A surface that mixes acidic and basic side chains poses an awkward chemical problem. A binder has to pull water away from charges of both signs and offer each something in return, while still fitting the uncharged residues between them. The site studied here, on a methyltransferase family protein from Pseudomonadota, was such a surface, built mostly from helices and loops.

The target sequence: MAIPAASEWVRRWAHLVPRDGVVLDVACGSGRHVRWFAQRNHSVVALDRDAQALAALAELPTVRIVHADLEPDEDSAAWPFEAHQRFAAVVVTQYLHRPLFDDLTEALAPGGVLLYETFAQGHETLGRPSNPRFLLRSGELLEVARHAALRVVAFEDGFVAGPKPAFVQRLCAVRESGGDVRDRETGSYDGPTRYDLPGQSATIPV

The starting binder, an antibody Fv: VH: QVQLQESGPGLVKPSQTLSLTCSFSGFSYDTPAVRIGWIRQPSGKGLEWLAHINPSDKKYYNPSLKSRLTISKDTSKNQVSLKITSVTAADTAVYFCAHLGLNTSGFDYWGQGTLVTVSS VL: DIQMTQSTSSLSASVGDRVTITCRASQSIGIFLNWYQQKPGKAVKLLIYYTSSLQSGVPSRFSGSGSGTDYTLTISSLQQEDFATYFCQQFYSRPFTFGQGTKLEIK

Folding the sequences together gives this model.
């Protein structure tokens, strides 16, 4: 069976991920994003509860697998990383467990990028997932970014018609490395960070 | 300007519950995103991390004291509270609250501390 | 638990001196070490995070270095306001632990 292509959202915003930084793919499944980032000079940590899916990924030379169940119950999370384990990117696609939100955002290293994409309210009219527990509420990922003091670079909350119709919410947010706002005048110096926005003419890596 | 202020009872009898409150202000627009921890310092000794609480209400406790500690927050009042049950003379210390900065990974703003004495 | 050791509890120095304060971890902690300054009657201040990064507003005479288990805080030219107690703290794993402190006194 062919591995699905990397998400267009992930590919669009991947240029913001610090060069050669470690990428965490949360609930990575078959590893479409694990493979995509590994091919682009990133070490990747592949996290999933499915040990068989992870075994196929362990053969990749820059991939480290982490077998863990993040959901001991509906109201709590079991995060498998220590406080020091921080990532240049945290990638979450087609996965929602709200007790993890703090763990996901805290896992970002300075300059790190959160790439989140999953089903949103309205999707219950199309099929599964239909349980509100697995559907993002309007603007919910914006609240996640706000609570973690992340800079939102891009956000989408709407409907895609094809190839498979879905209601989706998408976030690209960055942990800025600037520290306290009042002290920025004395900080390190190459001017403000430019978070380039791909336009219609921009090349999106395949 | 970021400010944190501890308040507490000053004197607590052994076996009672010590209750502390941290009031904070001067953080960004998103006050619920504030992370607050508690650190204590017995007289003439080092610093000991006790607990901290995240914006999502996730709580972390020092394992050596976990059975006696409860941290909680009241976002409407910009307050974080710590309770320590069954206190003894070993709990006599200056108690600090401090902001846990995610970007710095350290306690970047501290209150001036409040002394709590456990004595009969 | 990771034990942080500052083997020197007190250090005497004069204004203008270069001062080095050491800290040792009971296991490798990588870059996950912070330094704090404590003066009587004043709030504790974060000086250094991630071993060598200066907190905003901290004078450039302060610097940090180290790796593995051995870390140093350096004050390149000691000023009158630098007489204080200095603590290291690991941020590698919970529980977060502090060194016992090094009191820097005027000679």
């Amino acid at each position: 069976m062919a591995i699905p292509a990397a998400s267009e959202w992930v590919r669009r915003w991947a240029h913001l991920v610090p060069r050669d930084g470690v990428v965490l793919d949360v609930a990575c499944g078959s590893g479409r994003h694990v493979r995509w980032f590994a091919q682009r000079n990133h070490s990747v940590v592949a996290l999933d509860r499915d040990a068989q899916a992870l075994a196929a990924l362990a053969e990749l030379p820059t991939v480290r697998i982490v077998h863990a169940d993040l959901e001991p119950d509906e109201d709590s999370a079991a995060w498998p990383f220590e406080a020091h384990q921080r990532f240049a990117a945290v990638v979450v696609t087609q996965y929602l467990h709200r007790p993890l939100f703090d763990d996901l955002t805290e896992a970002l290293a300075p300059g790190g990028v959160l790439l989140y994409e999953t089903f949103a309210q309205g999707h219950e009219t199309l099929g599964r997932p239909s349980n509100p527990r697995f559907l993002l509420r309007s603007g919910e990922l914006l609240e996640v970014a706000r609570h973690a003091a992340l800079r939102v670079v891009a956000f989408e909350d709407g409907f895609v018609a094809g190839p498979k119709p879905a209601f989706v919410q998408r976030l690209c947010a960055v942990r800025e490395s600037g520290g306290d706002v009042r002290d920025r005048e004395t900080g390190s110096y190459d001017g403000p960070t430019r978070y380039d926005l791909p336009g219609q003419s921009a090349t999106i890596p395949v | 300007q970021v400010q944190l202020q501890e308040s507490g009872p000053g004197l607590v009898k052994p076996s009672q519950t010590l209750s502390l409150t941290c009031s904070f202000s001067g953080f960004s627009y998103d006050t619920p995103a504030v992370r607050i921890g508690w650190i204590r310092q017995p007289s003439g000794k080092g610093l000991e991390w006790l607990a901290h609480i995240n914006p999502s209400d996730k709580k972390y406790y020092n394992p050596s004291l976990k059975s006696r500690l409860t941290i909680s927050k009241d976002t409407s009042k910009n307050q974080v509270s710590l309770k320590i049950t069954s206190v003894t003379a070993a709990d006599t210390a200056v108690y600090f609250c401090a902001h846990l900065g995610l970007n710095t990974s350290g306690f970047d703003y501290w209150g001036q501390g409040t002394l709590v004495t456990v004595s009969s | 638990d990771i034990q942080m050791t500052q083997s020197t509890s007190s250090l005497s120095a004069s204004v203008g001196d270069r001062v080095t304060i050491t800290c040792r971890a009971s296991q490798s902690i990588g870059i996950f070490l912070n330094w704090y300054q404590q003066k009587p009657g004043k709030a504790v201040k974060l000086l250094i995070y991630y071993t060598s990064s200066l907190q905003s507003g901290v004078p450039s005479r302060f610097s940090g270095s180290g790796s593995g288990t051995d870390y140093t805080l350096t004050i390149s030219s000691l000023q009158q306001e630098d007489f204080a107690t200095y603590f290291c703290q690991q941020f590698y794993s919970r529980p977060f632990t502090f060194g016992q402190g090094t009191k820097l006194e005027i000679k």

Residues are numbered sequentially along each chain, without an antibody numbering scheme. Every structure, and every judgment of whether a swap raised, lowered or preserved binding, was computed rather than measured. Each round modified the best design so far, called the reference, and was compared with it.

## Round 1: Heavy-chain N103R and light-chain Y92W

With heavy-chain N103R and light-chain Y92W together, predicted binding weakened sharply. In the starting design, N103 in CDR-H3 hydrogen-bonded to target R175, while Y92 in CDR-L3 lay against target H84 and hydrogen-bonded to it. The variant could not be placed reliably on the target. Both replacements were bulkier and may have crowded their partners, but the pair could not show which was responsible.

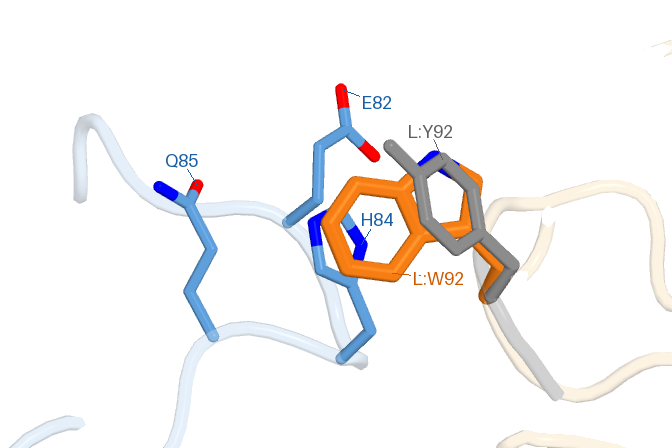
Light-chain Y92W, laid onto the earlier pose near target E82, H84 and Q85, with the old side chain gray, the new one orange and target residues blue. The close-ups each come from a single predicted structure, whose polar contacts are dashed; the text counts only contacts that most of the models share.

## Round 2: Heavy-chain N54H

Modelled engagement of the target by the heavy-chain N54H variant waned. This CDR-H2 asparagine had hydrogen-bonded to target E106, whereas histidine only grazed target D102 and E106. Histidine can also donate a hydrogen bond, but its larger, rigid ring probably could not present the donor where the amide had.

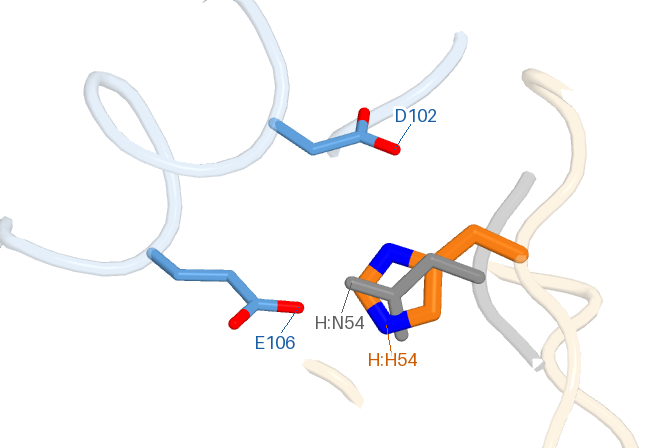
Heavy-chain N54H beside target D102 and E106.

## Round 3: Heavy-chain N103L

Per the model, heavy-chain N103L probably impaired recognition severely. Leucine is close to asparagine in size, but its side chain cannot accept a hydrogen bond from target R175. No dependable pose emerged, so a need for polarity beside that arginine remained an inference.

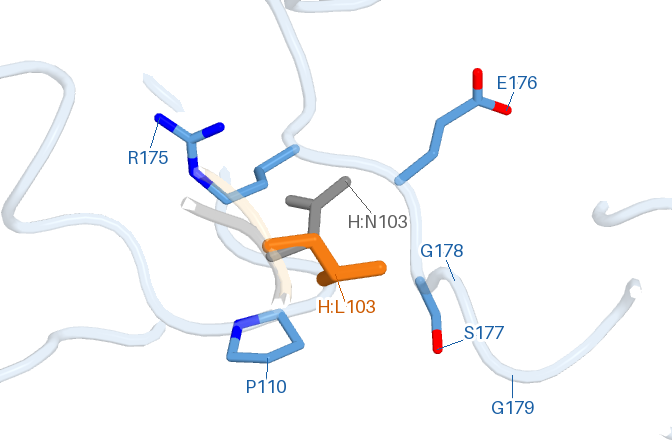
Heavy-chain N103L near target P110, R175 and E176.

## Round 4: Light-chain Y92L

Judged against the reference, light-chain Y92L conferred greatly diminished predicted binding. The tyrosine had both packed against and hydrogen-bonded to target H84, and with leucine the binding geometry was uncertain. Hydrophobic bulk alone apparently did not replace a flat ring with a polar tip. Tryptophan had been tried only alongside another swap, so other aromatics remained an open question.

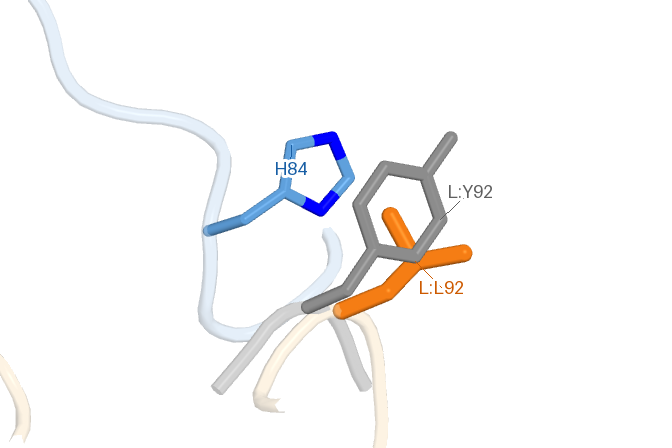
Light-chain Y92L beside target H84.

## Round 5: Heavy-chain L102R

In silico, the heavy-chain L102R variant's affinity declined relative to the reference. The CDR-H3 leucine had brushed target A148 and R175. Arginine settled against target A149, and the antibody shifted. Hydrogen bonds from heavy-chain N103 to target R175 and from light-chain Y92 to target H84 were lost, and heavy-chain R35 approached the like charge of target R86. Another positive charge plausibly suited this arginine-bearing region poorly.

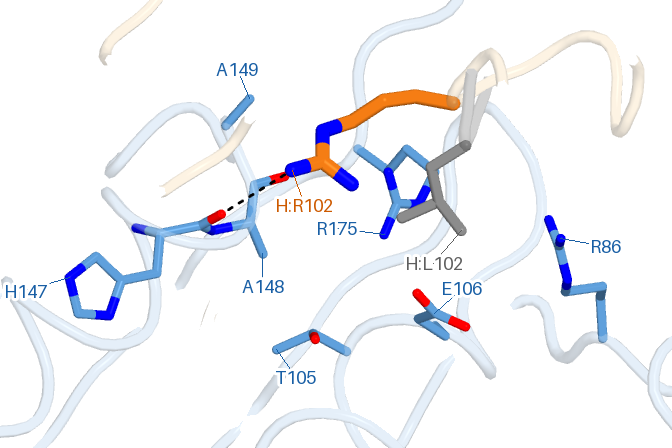
Heavy-chain L102R among target residues including R86, A148, A149 and R175.

## Round 6: Light-chain R94K

With light-chain R94K, computed binding held steady. Arginine and lysine each made only glancing contact with target E82 from CDR-L3. The swap preserved the charge at a peripheral position and was not kept.

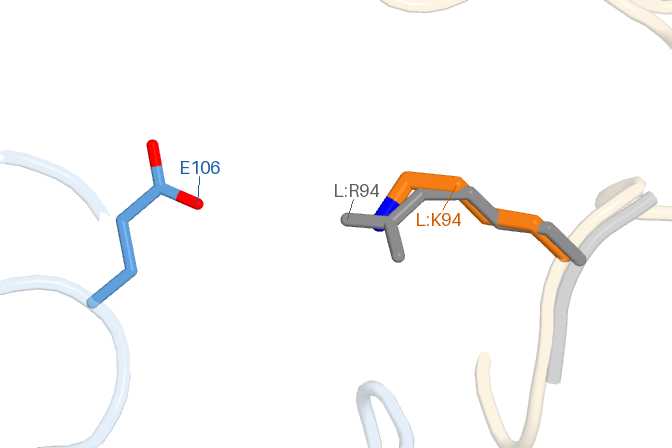
Light-chain R94K with target E106.

## Round 7: Heavy-chain P32N

Predicted engagement by the heavy-chain P32N variant persisted essentially unchanged. Both residues skimmed target R146 and H147 from CDR-H1, and the new amide found no hydrogen-bond partner on the target. The proline ring seemed dispensable, but with nothing gained, the starting design remained the reference.

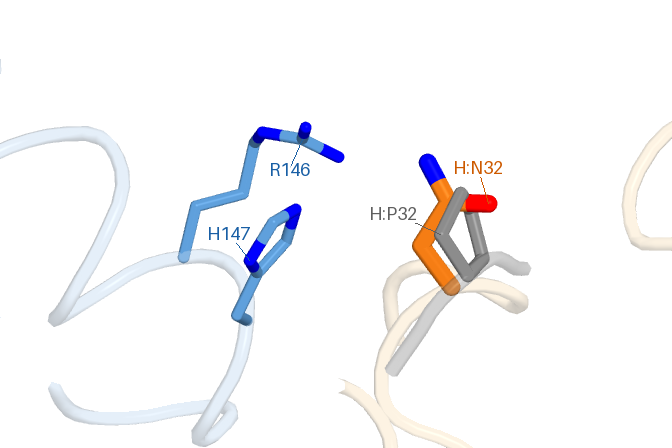
Heavy-chain P32N beside target R146 and H147.

## Round 8: Heavy-chain P55A and S56N

Per the model, heavy-chain P55A and S56N together probably enhanced recognition. Alanine, like the proline before it in CDR-H2, only lightly touched target D102 and H147. At position 56, serine's hydrogen bonds to target D102 gave way to packing by asparagine. These contacts did not explain the gain, and neither swap could be credited from this round alone. Both entered the new reference.

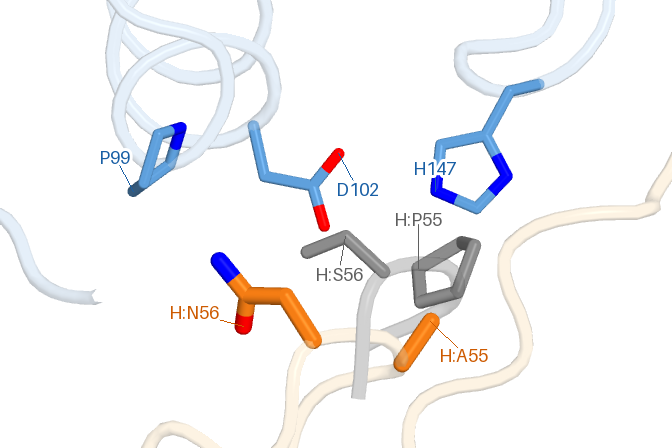
Heavy-chain P55A and S56N near target P99, D102 and H147.

## Round 9: Heavy-chain Y29L

Against the new reference, heavy-chain Y29L conferred diminished binding in the model. The CDR-H1 tyrosine had scarcely reached target R146, and leucine made no lasting contact, yet the whole pose moved. Heavy-chain A33 lost its packing on target H147, and heavy-chain R35 again drew near target R86. The ring may have supported the loop's shape, a role that direct contacts would not reveal.

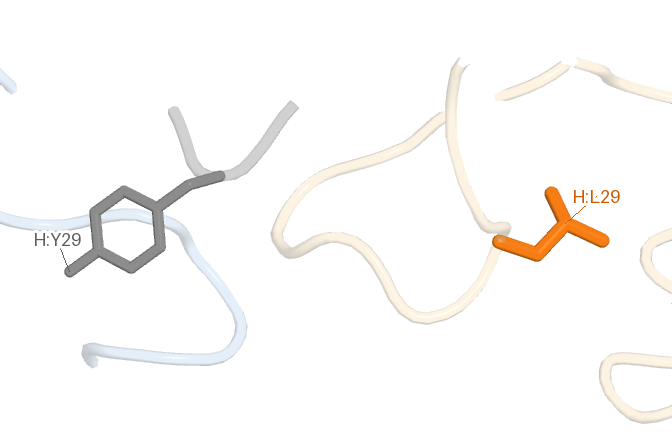
Heavy-chain Y29L, with the old binder laid onto the new pose and no target residue close enough to draw.

## Round 10: Heavy-chain N56S

In silico, the heavy-chain N56S variant's affinity improved over the reference. The restored serine hydrogen-bonded to target D102, where asparagine had merely packed, suggesting that a short hydroxyl suited this carboxylate better.

This variant became the reference. It differed from the start only by heavy-chain P55A, which isolated that swap as beneficial. Removing the proline may have let CDR-H2 settle more comfortably against the target.

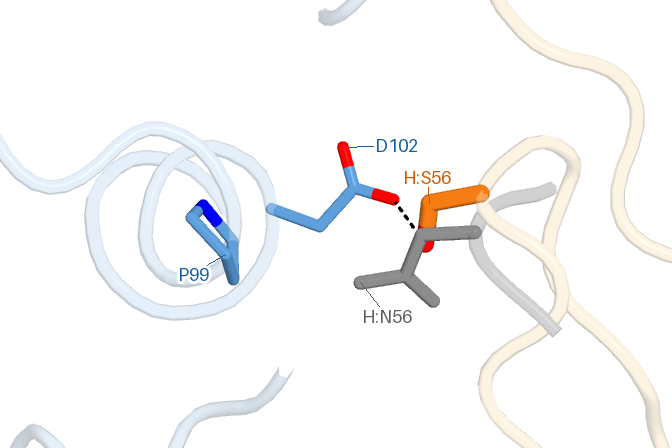
Heavy-chain N56S beside target P99 and D102.

## Round 11: Heavy-chain D30N

With heavy-chain D30N, predicted binding stayed about the same. The CDR-H1 aspartate had shared a backbone hydrogen bond with target R146, which asparagine only grazed. Neither that bond nor the negative charge seemed to contribute much, and the aspartate stayed.

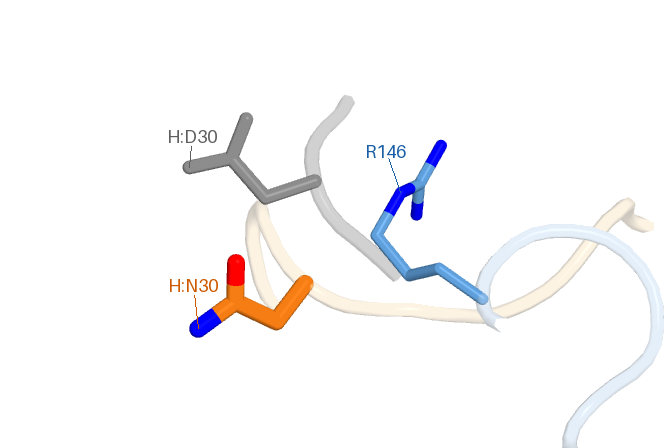
Heavy-chain D30N beside target R146.

## Round 12: Heavy-chain D30G

Modelled engagement by the heavy-chain D30G variant fell steeply. Glycine kept no steady contact with target R146, and the pose shifted, bringing heavy-chain R35 close to the similarly charged target R175. Since neutral asparagine had been tolerated, lost charge was an unlikely cause. More plausibly, glycine's extra backbone freedom unsettled CDR-H1.

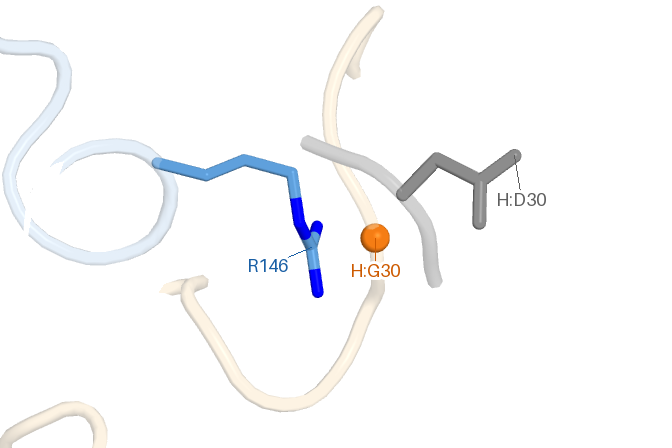
Heavy-chain D30G beside target R146.

## Round 13: Heavy-chain S105D

According to the model, heavy-chain S105D probably enhanced recognition. The CDR-H3 serine had just brushed target R86, whereas aspartate formed salt bridges with target R86 and R175. A carboxylate is a natural partner for neighbouring arginines, offering both opposite charge and hydrogen-bond acceptors.

Elsewhere, heavy-chain N54 lost its hydrogen bond to target E106, light-chain Y92 lost a backbone bond to target H84, and heavy-chain N103 switched to a backbone bond with target R175. The salt bridges apparently outweighed these costs, and the swap was carried forward.

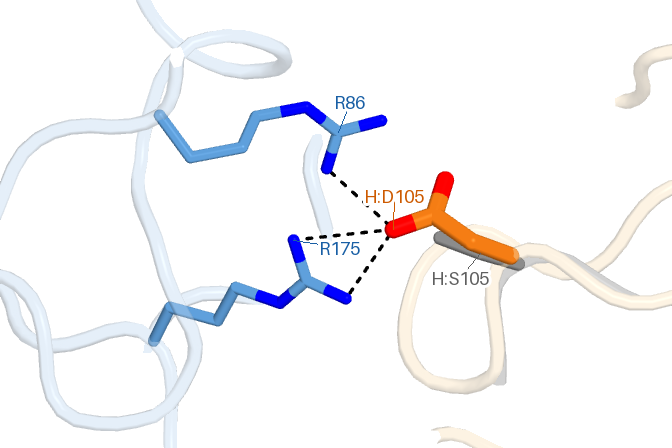
Heavy-chain S105D with target R86 and R175.

## Round 14: Heavy-chain A33L and light-chain R94M

Judged against the reference, heavy-chain A33L with light-chain R94M conferred much weaker predicted binding. The CDR-H1 alanine had rested against target H147, with their backbones hydrogen-bonded. Leucine kept the packing but lost the bond, while methionine gave up the arginine's faint contact with target A83. Some hydrogen bonds returned elsewhere without rescuing the variant, and the blame could not be divided from this pair alone.

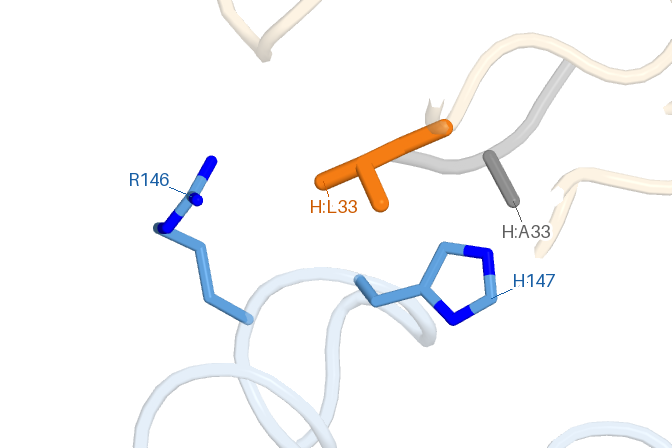
Heavy-chain A33L near target R146 and H147.

## Round 15: Heavy-chain A33L

In silico, affinity with heavy-chain A33L alone declined far below that of the reference. The backbone bond to target H147 disappeared again, as did packing by heavy-chain P32, R35 and L102 against target A149, E106 and A148, respectively. This swap was therefore sufficient for a large loss. The longer side chain probably acted as a wedge, holding its neighbours off the surface.

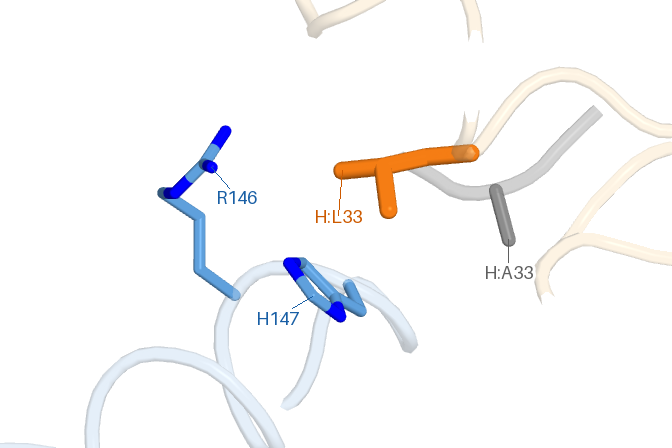
Heavy-chain A33L beside target R146 and H147.

## Round 16: Heavy-chain A55S

With heavy-chain A55S, computed binding weakened. Serine gained a hydrogen bond to target D102, which alanine had hardly touched. However, heavy-chain A33 lost its backbone bond to target H147, and heavy-chain P32 and R35 lost their packing. The new bond in CDR-H2 seemed to come at the expense of the fit of CDR-H1, and alanine was retained.

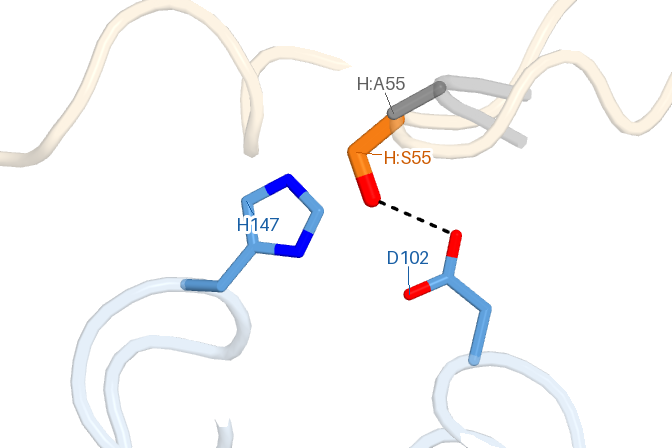
Heavy-chain A55S near target D102 and H147.

## The resulting design

The best design was the reference from round 13. It carried heavy-chain P55A and S105D with an unchanged light chain, and was predicted to bind far better than the start, through a confidently modelled interface.

Its sequence: VH: QVQLQESGPGLVKPSQTLSLTCSFSGFSYDTPAVRIGWIRQPSGKGLEWLAHINASDKKYYNPSLKSRLTISKDTSKNQVSLKITSVTAADTAVYFCAHLGLNTDGFDYWGQGTLVTVSS VL: DIQMTQSTSSLSASVGDRVTITCRASQSIGIFLNWYQQKPGKAVKLLIYYTSSLQSGVPSRFSGSGSGTDYTLTISSLQQEDFATYFCQQFYSRPFTFGQGTKLEIK

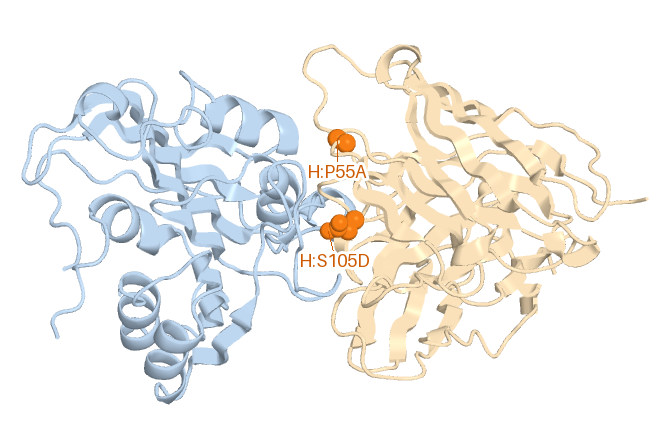
The whole complex, with the target pale blue, the binder pale orange and the side chains from heavy-chain P55A and S105D as orange spheres.

The predictions favored matching charge patch by patch. On the acidic side, heavy-chain R35 and K58 formed salt bridges with target E106 and D103, while the hydroxyl of heavy-chain S56 suited target D102. On the basic side, target R86 and R175 favored a carboxylate at heavy-chain 105, supported by hydrogen bonds from light-chain Y50 and backbone bonds involving heavy-chain L102 and N103. Target H84 was met by the aromatic rings of light-chain F32 and Y92. Close to target H147, small, nonpolar alanine did best at heavy-chain 33 and 55.

The predictions disfavored bulk at heavy-chain 33, histidine at 54, arginine at 102 and glycine at 30, as well as leucine in place of heavy-chain Y29, heavy-chain N103 or light-chain Y92. They also argued against adding a hydrogen bond, as at heavy-chain 55, when it cost the close fit of a neighbouring loop.